The target was a DUF6916 domain-containing protein from Maricaulis.

Target sequence: MKLLEDLKPEDFETLVGKAFELDGHTVTLKKVETREAPGKKFRAPMSLVFAGPEDTGVIAGTHTLSHPDIGEHALLVHRVTDPDEPTYEIVLG

Starting nanobody binder, numbered sequentially along the chain: EVQLVESGGGLVQTGDSLRLSCAASGSTLDFSLMAWFRQAPGKQRELVARVWIDGDIEYADFAKVRFTISRDTAKQTVYLQMSSLRPEDTAVYYCAVVYGLRPYWGQGTQVTVSS

Co-folded model of the target and the binder:
Amino acid sequence: MKLLEDLKPEDFETLVGKAFELDGHTVTLKKVETREAPGKKFRAPMSLVFAGPEDTGVIAGTHTLSHPDIGEHALLVHRVTDPDEPTYEIVLG
Amino acid sequence: EVQLVESGGGLVQTGDSLRLSCAASGSTLDFSLMAWFRQAPGKQRELVARVWIDGDIEYADFAKVRFTISRDTAKQTVYLQMSSLRPEDTAVYYCAVVYGLRPYWGQGTQVTVSS
């Protein structure tokens, strides 16, 4: 089980298309996006985009994301607009 | 740990402006993201605006024209300038930051816009 501080974009990129649990609801990782850090002392931010059912009850806030390969972590989650399916974004720094 | 204090809320009239501030505790911290959210009565909390560590800014559609997010990294403070306020902007406004992969939230500041 990985510590939160040890998570990298690569840990999620191999899991695109796989199921995760978000507050006990099944969601599917669709995409991992990264940004350049403004200097070597900063951690590069990343966004994880998930598809999930409308009935998760997730509102913007801190919610628990889990998967056997990454462990269980309390992260910033909010709903984003997508014309095709209920979509959630999780931001990690 | 990071603690956030929002200020600048209050009761205003339709068409007024307000500037919200969110100050982070104590030390110089490099937040990957600083953001404003709001929760109106009977509604879910929603993103208003956010600024990434690289300076990139994103707004919700309802905020693009009337609201401006900015930050002062020397003061560890993020601002939300709200203009042309309307009754539907009535909400508790929350500051959030991401530091060390962890989210931190303020307790919120009430903005009430009367007609």
């Amino acid at each position: 089980m990985k510590l939160l501080e040890d998570l990298k974009p690569e840990d999620f990129e191999t899991l695109v298309g796989k199921a995760f649990e978000l507050d006990g609801h099944t969601v599917t990782l669709k995409k991992v996006e990264t940004r350049e850090a403004p200097g070597k002392k900063f951690r590069a931010p990343m966004s994880l985009v998930f598809a999930g059912p409308e009935d998760t009850g997730v509102i913007a806030g801190t919610h628990t994301l889990s998967h056997p390969d990454i462990g269980e972590h309390a992260l910033l989650v909010h709903r984003v607009t997508d014309p095709d399916e209920p979509t959630y974004e999780i931001v990690l720094g | 740990e990071v603690q956030l204090v929002e200020s600048g809320g209050g009761l205003v009239q339709t068409g007024d402006s307000l500037r919200l501030s969110c100050a982070a505790s104590g030390s110089t911290l490099d937040f990957s993201l600083m953001a404003w959210f709001r929760q109106a009565p009977g509604k879910q909390r929603e993103l208003v605006a956010r600024v990434w560590i690289d300076g990139d800014i994103e707004y919700a559609d309802f905020a693009k024209v009337r609201f401006t997010i900015s930050r002062d990294t020397a003061k560890q403070t993020v601002y939300l300038q709200m203009s042309s306020l309307r009754p539907e902007d009535t909400a508790v406004y929350y500051c959030a930051v991401v530091y060390g992969l962890r989210p931190y939230w303020g307790q919120g500041t009430q903005v009430t816009v009367s007609s």

All structures and effects described here were computed by a structure prediction model, and binding was never measured.

The first round introduced I53F in CDR2 of the binder, where the isoleucine rested against target loop residues P38, F42 and P45. The mutation was predicted to destabilize the complex severely relative to the starting design. The binder could no longer be placed reliably, so no new contacts could be assigned. A phenyl ring may have been too large for the space among these residues.

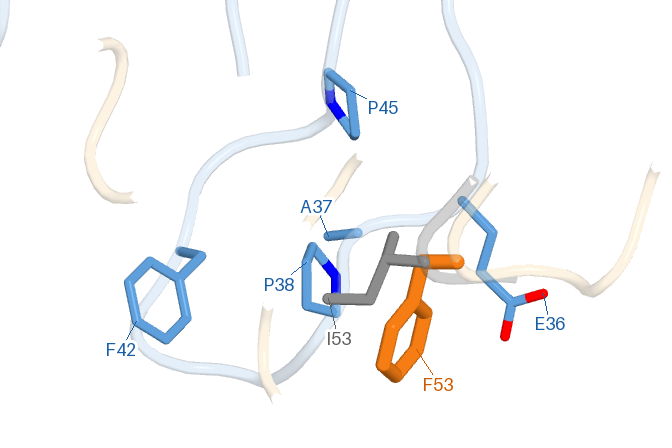
I53F near target P38, F42 and P45, with the old side chain in gray, the new one in orange and target residues in blue. Only one of the repeated predictions is pictured each time, with dashes for its possible hydrogen bonds; the text follows the consensus of the predictions, so the two can differ.

Round 2 tested L101W in CDR3, replacing a leucine that touched target L4, E5, R43, L92 and G93. The prediction was essentially unchanged, and the starting design remained the current lead. The tryptophan kept these neighbors except L92 and formed a backbone hydrogen bond with target G93, while binder I53 lost contact with target F42. The site appeared to accommodate extra bulk without benefiting from it.

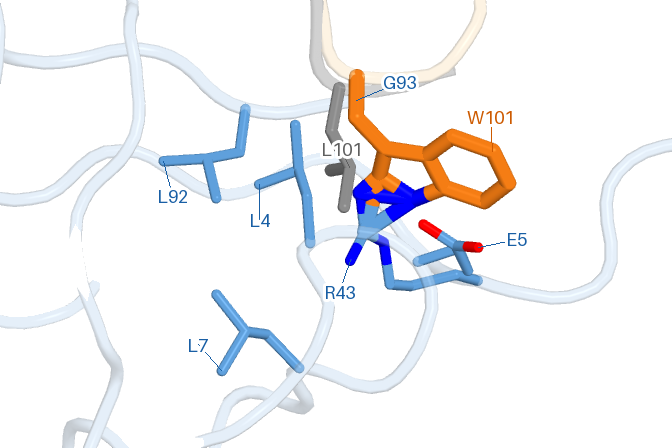
L101W with target L4, E5, R43, L92 and G93.

Round 3 combined W52F+I53V. Binder W52 lay against target R35, P45 and V91, beside the loop patch occupied by I53. The pair came out behind in the prediction and gave no dependable binding geometry. Shrinking both hydrophobic side chains may have left this surface poorly filled, although their effects could not be separated.

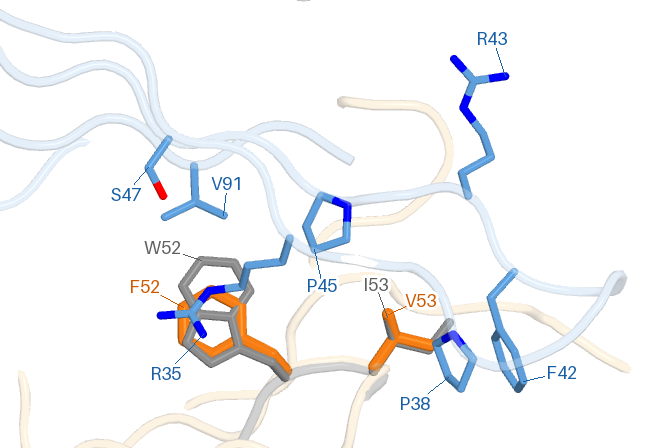
W52F+I53V with target R35, P38, F42, P45 and V91.

In round 4, W52D put an aspartate in place of the indole ring that covered target R35, P45 and V91. This variant fell far behind the current lead in the prediction, and its position on the target was uncertain. A short, charged side chain probably could not replace the broad packing surface of tryptophan, even with an arginine nearby.

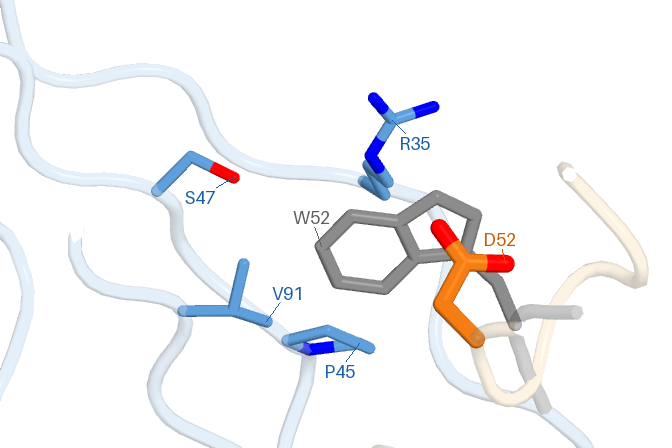
W52D with target R35, P45, S47 and V91.

Round 5 made the mutation I53T at the contact with target P38, F42 and P45. It was predicted to destabilize the complex, and no trustworthy arrangement of the chains emerged. Threonine retains the branching of isoleucine but is smaller and more polar, which likely suited this proline and phenylalanine surface less well.

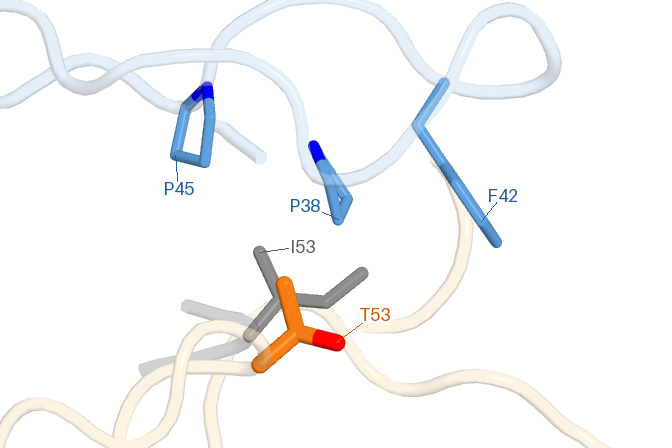
I53T with target P38, F42 and P45.

Round 6 examined W52E, again replacing the ring that met target R35, P45 and V91. The design came out behind in the prediction. E52 formed a salt bridge with target R35, but the ring's packing was gone. Binder S32 and I53 also lost contact with target P45, as did binder R45 with target A60. The charge pair apparently did not compensate, although it might explain why glutamate fared less badly than aspartate.

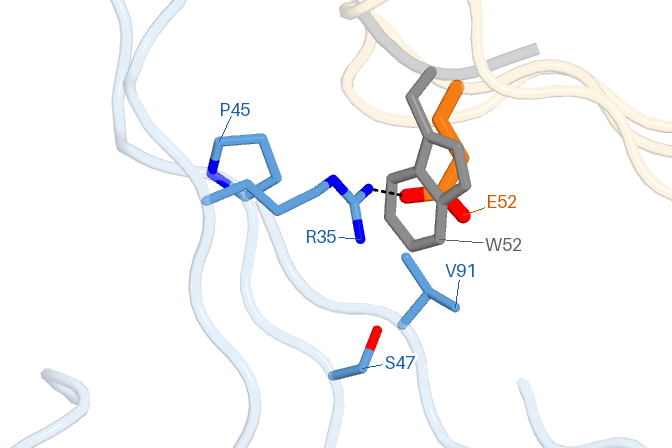
W52E with target R35, P45, S47 and V91.

Round 7 tested D30K+I53L. Binder D30, in CDR1, touched target F42, which I53 also contacted along with P38 and P45. Together the mutations were predicted to destabilize the complex, so the starting design was still the current lead. The modelled placement was too uncertain to read contacts from. The charge reversal, the altered branching at position 53 or both could have disturbed the fit around target F42.

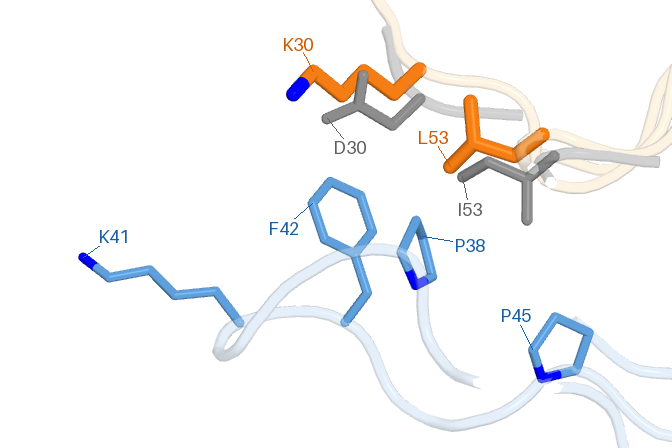
D30K+I53L with target P38, K41, F42 and P45.

In round 8, D54G removed a CDR2 side chain that formed a salt bridge with target R35. The mutation was predicted to stabilize the complex, and this design became the current lead. G54 only grazed target E36 and P38. Binder R45 gained a hydrogen bond to the backbone of target A60, while binder D56 lost its salt bridge with R35. Binder R50 lost its hydrogen bond to target H78 and now lay near the like-charged R35. These contacts did not readily explain the gain, though glycine may have let the turn adopt a less strained shape.

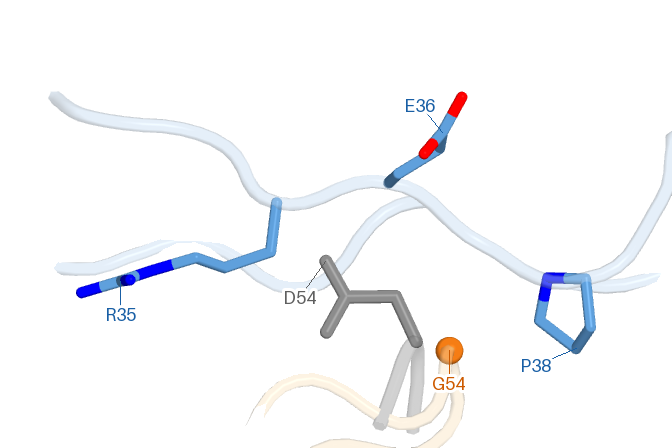
D54G with target R35, E36 and P38.

Round 9 added L101S to the D54G design, in which the leucine contacted target E5 and L92. The variant came out far ahead in the prediction and was carried forward. S101 sat against target L4 and L92 and hydrogen bonded to R43, and both its backbone and its side chain bonded to the backbone of target G93. Binder S32 also gained a hydrogen bond to that backbone, and binder R102 regained contact with target L4. A small hydroxyl side chain probably let CDR3 settle against the end of the target chain and satisfy polar groups that leucine could not.

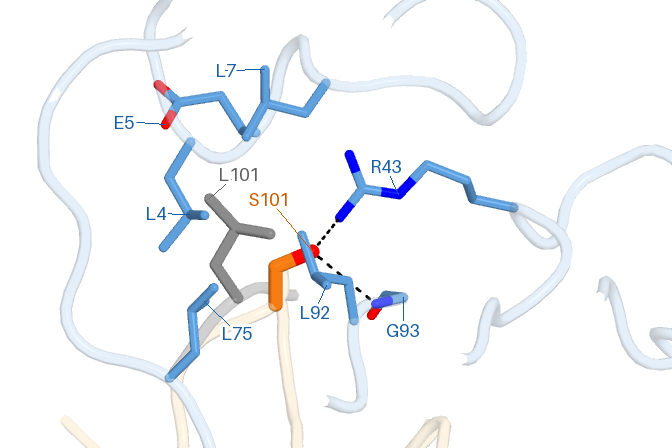
L101S with target L4, E5, R43, L92 and G93.

Round 10 introduced P103Q in CDR3, where the proline lay on target strand residues T62, L75 and L76. A large destabilization of the complex was predicted. Of these contacts, glutamine retained only L76. Binder G100 gained a backbone hydrogen bond with target G93, but S32 lost its bond to G93, and S101 lost both its bond to target R43 and its contact with L92. The proline ring likely supplied packing while also holding the neighboring loop in position.

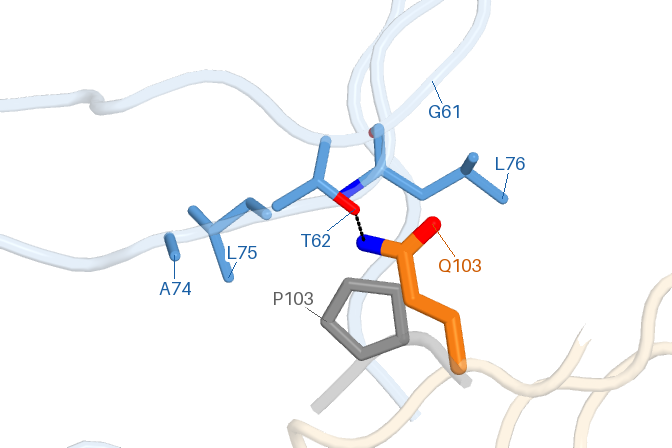
P103Q with target T62, A74, L75 and L76.

In round 11, D56E lengthened a CDR2 residue that had no persistent target contact in the current lead. The variant came out level in the prediction and was not retained. E56 reached target R35 and formed a salt bridge. Another charge pair with this arginine seemed to be worth little, consistent with the tolerated loss of such pairs in round 8.

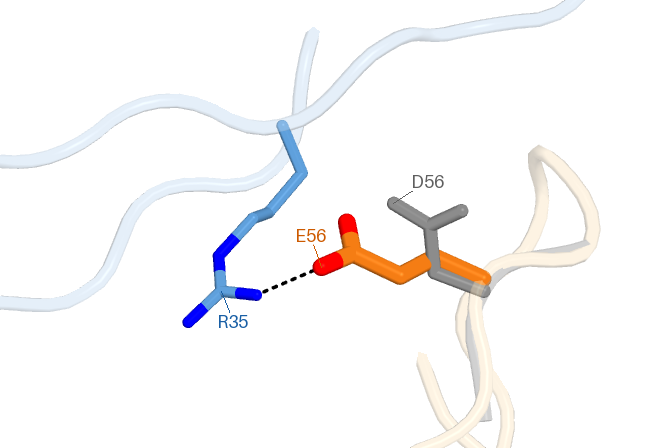
D56E with target R35.

Round 12 combined L29K+G100N. Binder L29 in CDR1 had no lasting contact with the target, and G100 in CDR3 only brushed target L4 and G93. The pair was predicted to stabilize the complex and joined D54G and L101S in the current lead. K29 likewise made no consistent contact, whereas N100 formed a main-chain hydrogen bond with target G93. That bond was a plausible contributor, but neither mutation was tested alone.

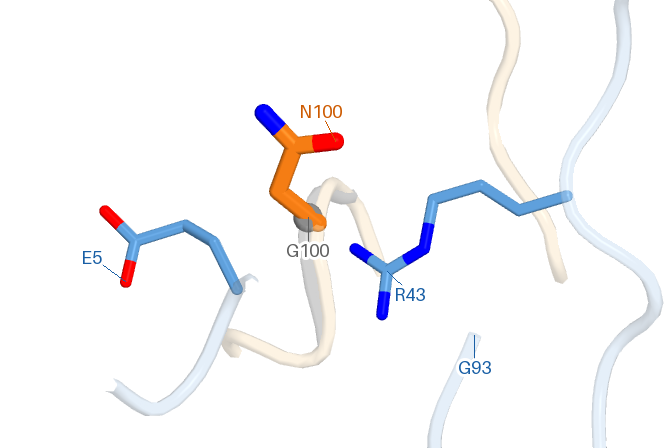
G100N with target E5, R43 and G93.

Round 13 tested P103G, removing a ring that by then contacted target T62, A74, L75 and L76. The design came out far behind in the prediction. Glycine made only a glancing contact with L76, and binder F37 also lost its packing against that leucine, although binder V98 gained contact with target V91. The loss of nonpolar surface and the added backbone freedom probably both loosened the fit against the target strands.

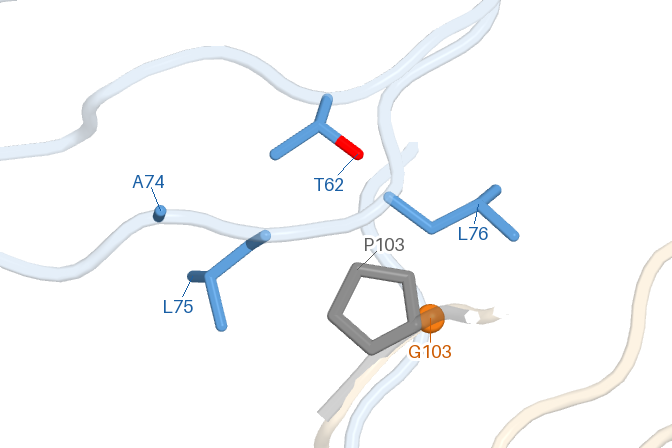
P103G with target T62, A74, L75 and L76.

Round 14 examined R50F+N100S. Binder R50 formed a salt bridge with target E89 while lying near the positive R35, and N100 bonded through its backbone to target G93. The combination was predicted to destabilize the complex. F50 packed against target H78 and V91, and S100 kept the backbone bond. Binder E58 now sat close to the like-charged target E89, while binder F37 and W105 lost contact with target H78 and A60, respectively. Leaving E89 without its positive partner was a likely cost, though an effect of N100S could not be excluded.

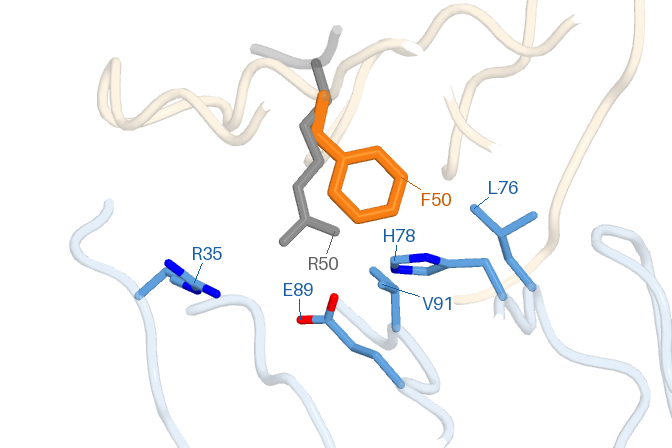
R50F with target R35, H78, E89 and V91.

In round 15, P103S placed serine at the position that covered target T62, A74, L75 and L76. The prediction put this variant far behind the current lead. S103 hydrogen bonded to T62 and still touched L76, but no longer reached A74 or L75. Binder F37 lost contact with target L76, and binder R102 with target L4. As with glutamine and glycine, the result suggested that the rigid, nonpolar ring was hard to replace.

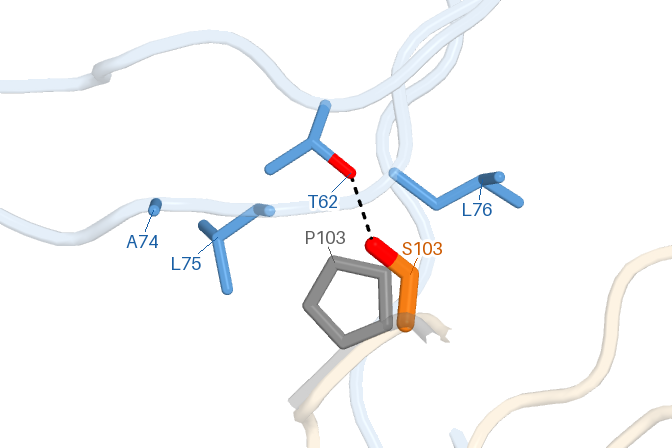
P103S with target T62, A74, L75 and L76.

Round 16 introduced S101F, replacing the serine that touched target L4 and L92 and hydrogen bonded to R43 and G93. The mutation was predicted to destabilize the complex. Phenylalanine contacted target L4, E5, R43, L92 and G93, as the original leucine had, but the serine's hydrogen bonds disappeared, along with the bond from binder N100 to G93. Taken with leucine and tryptophan, this implied that a compact polar residue served the site better than hydrophobic bulk.

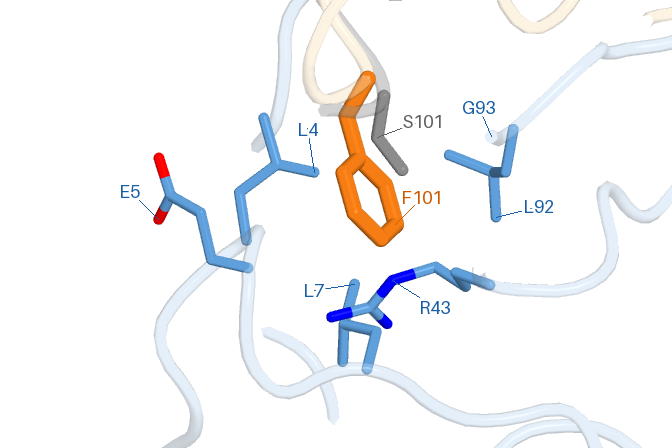
S101F with target L4, E5, R43, L92 and G93.

Round 17 tested S32D+R50N. Binder S32 lay against target P45 and G93 and bonded to the G93 backbone, while R50 paired with target E89. The design came out far behind in the prediction. D32 kept the packing but not the hydrogen bond, and N50 scarcely reached target H78 and E89. Binder D30 lost contact with target F42, I53 lost P45, and N100 lost its bond to G93. New interactions of binder R45, I53 and D56 with target A60, A37 and R35, respectively, evidently did not offset this. The loss of the serine hydroxyl, of the E89 salt bridge or of both may have been responsible.

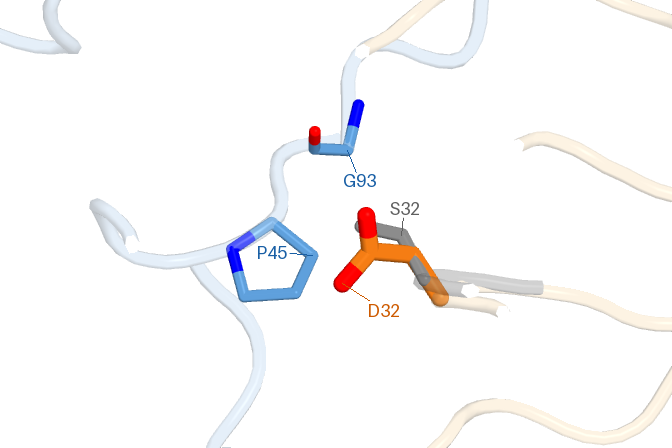
S32D with target P45 and G93.

The best design overall was the one from round 12, carrying L29K+D54G+G100N+L101S. It came out far ahead of the starting nanobody in the prediction, and its interface was modelled with confidence.

Final sequence: EVQLVESGGGLVQTGDSLRLSCAASGSTKDFSLMAWFRQAPGKQRELVARVWIGGDIEYADFAKVRFTISRDTAKQTVYLQMSSLRPEDTAVYYCAVVYNSRPYWGQGTQVTVSS

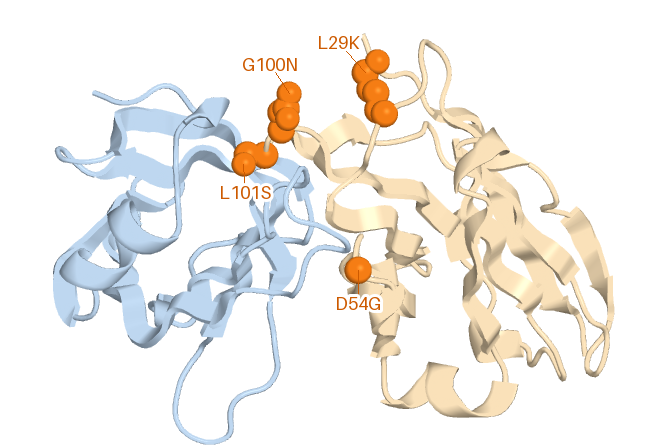
The whole final complex, with the target in pale blue, the binder in pale orange and the side chains that differ from the start as orange spheres.

Overall, the predictions favored a binder that combined closely fitted nonpolar packing with hydrogen bonds around target G93. In CDR2, they favored the large aromatic W52 against target R35, P45 and V91, and the branched, nonpolar I53 against P38, F42 and P45. In CDR3, they favored proline at 103 on target T62 and A74 to L76, with the untested binder residues F37, V98 and W105 also covering L76. The largest predicted gain came from a small hydroxyl side chain at binder position 101, which bonded to target R43 and G93, while binder S32 and the backbone of N100 also engaged G93. Glycine was preferred to aspartate at binder position 54. Keeping S32 and a positive R50 opposite target E89 also appeared useful, although both were changed only in combination.

The predictions disfavored acidic residues at binder position 52, an aromatic or polar residue at 53, bulky hydrophobic residues in place of serine at 101, and every tested replacement of P103. Additional salt bridges to target R35 brought no evident predicted benefit and did not make up for lost packing.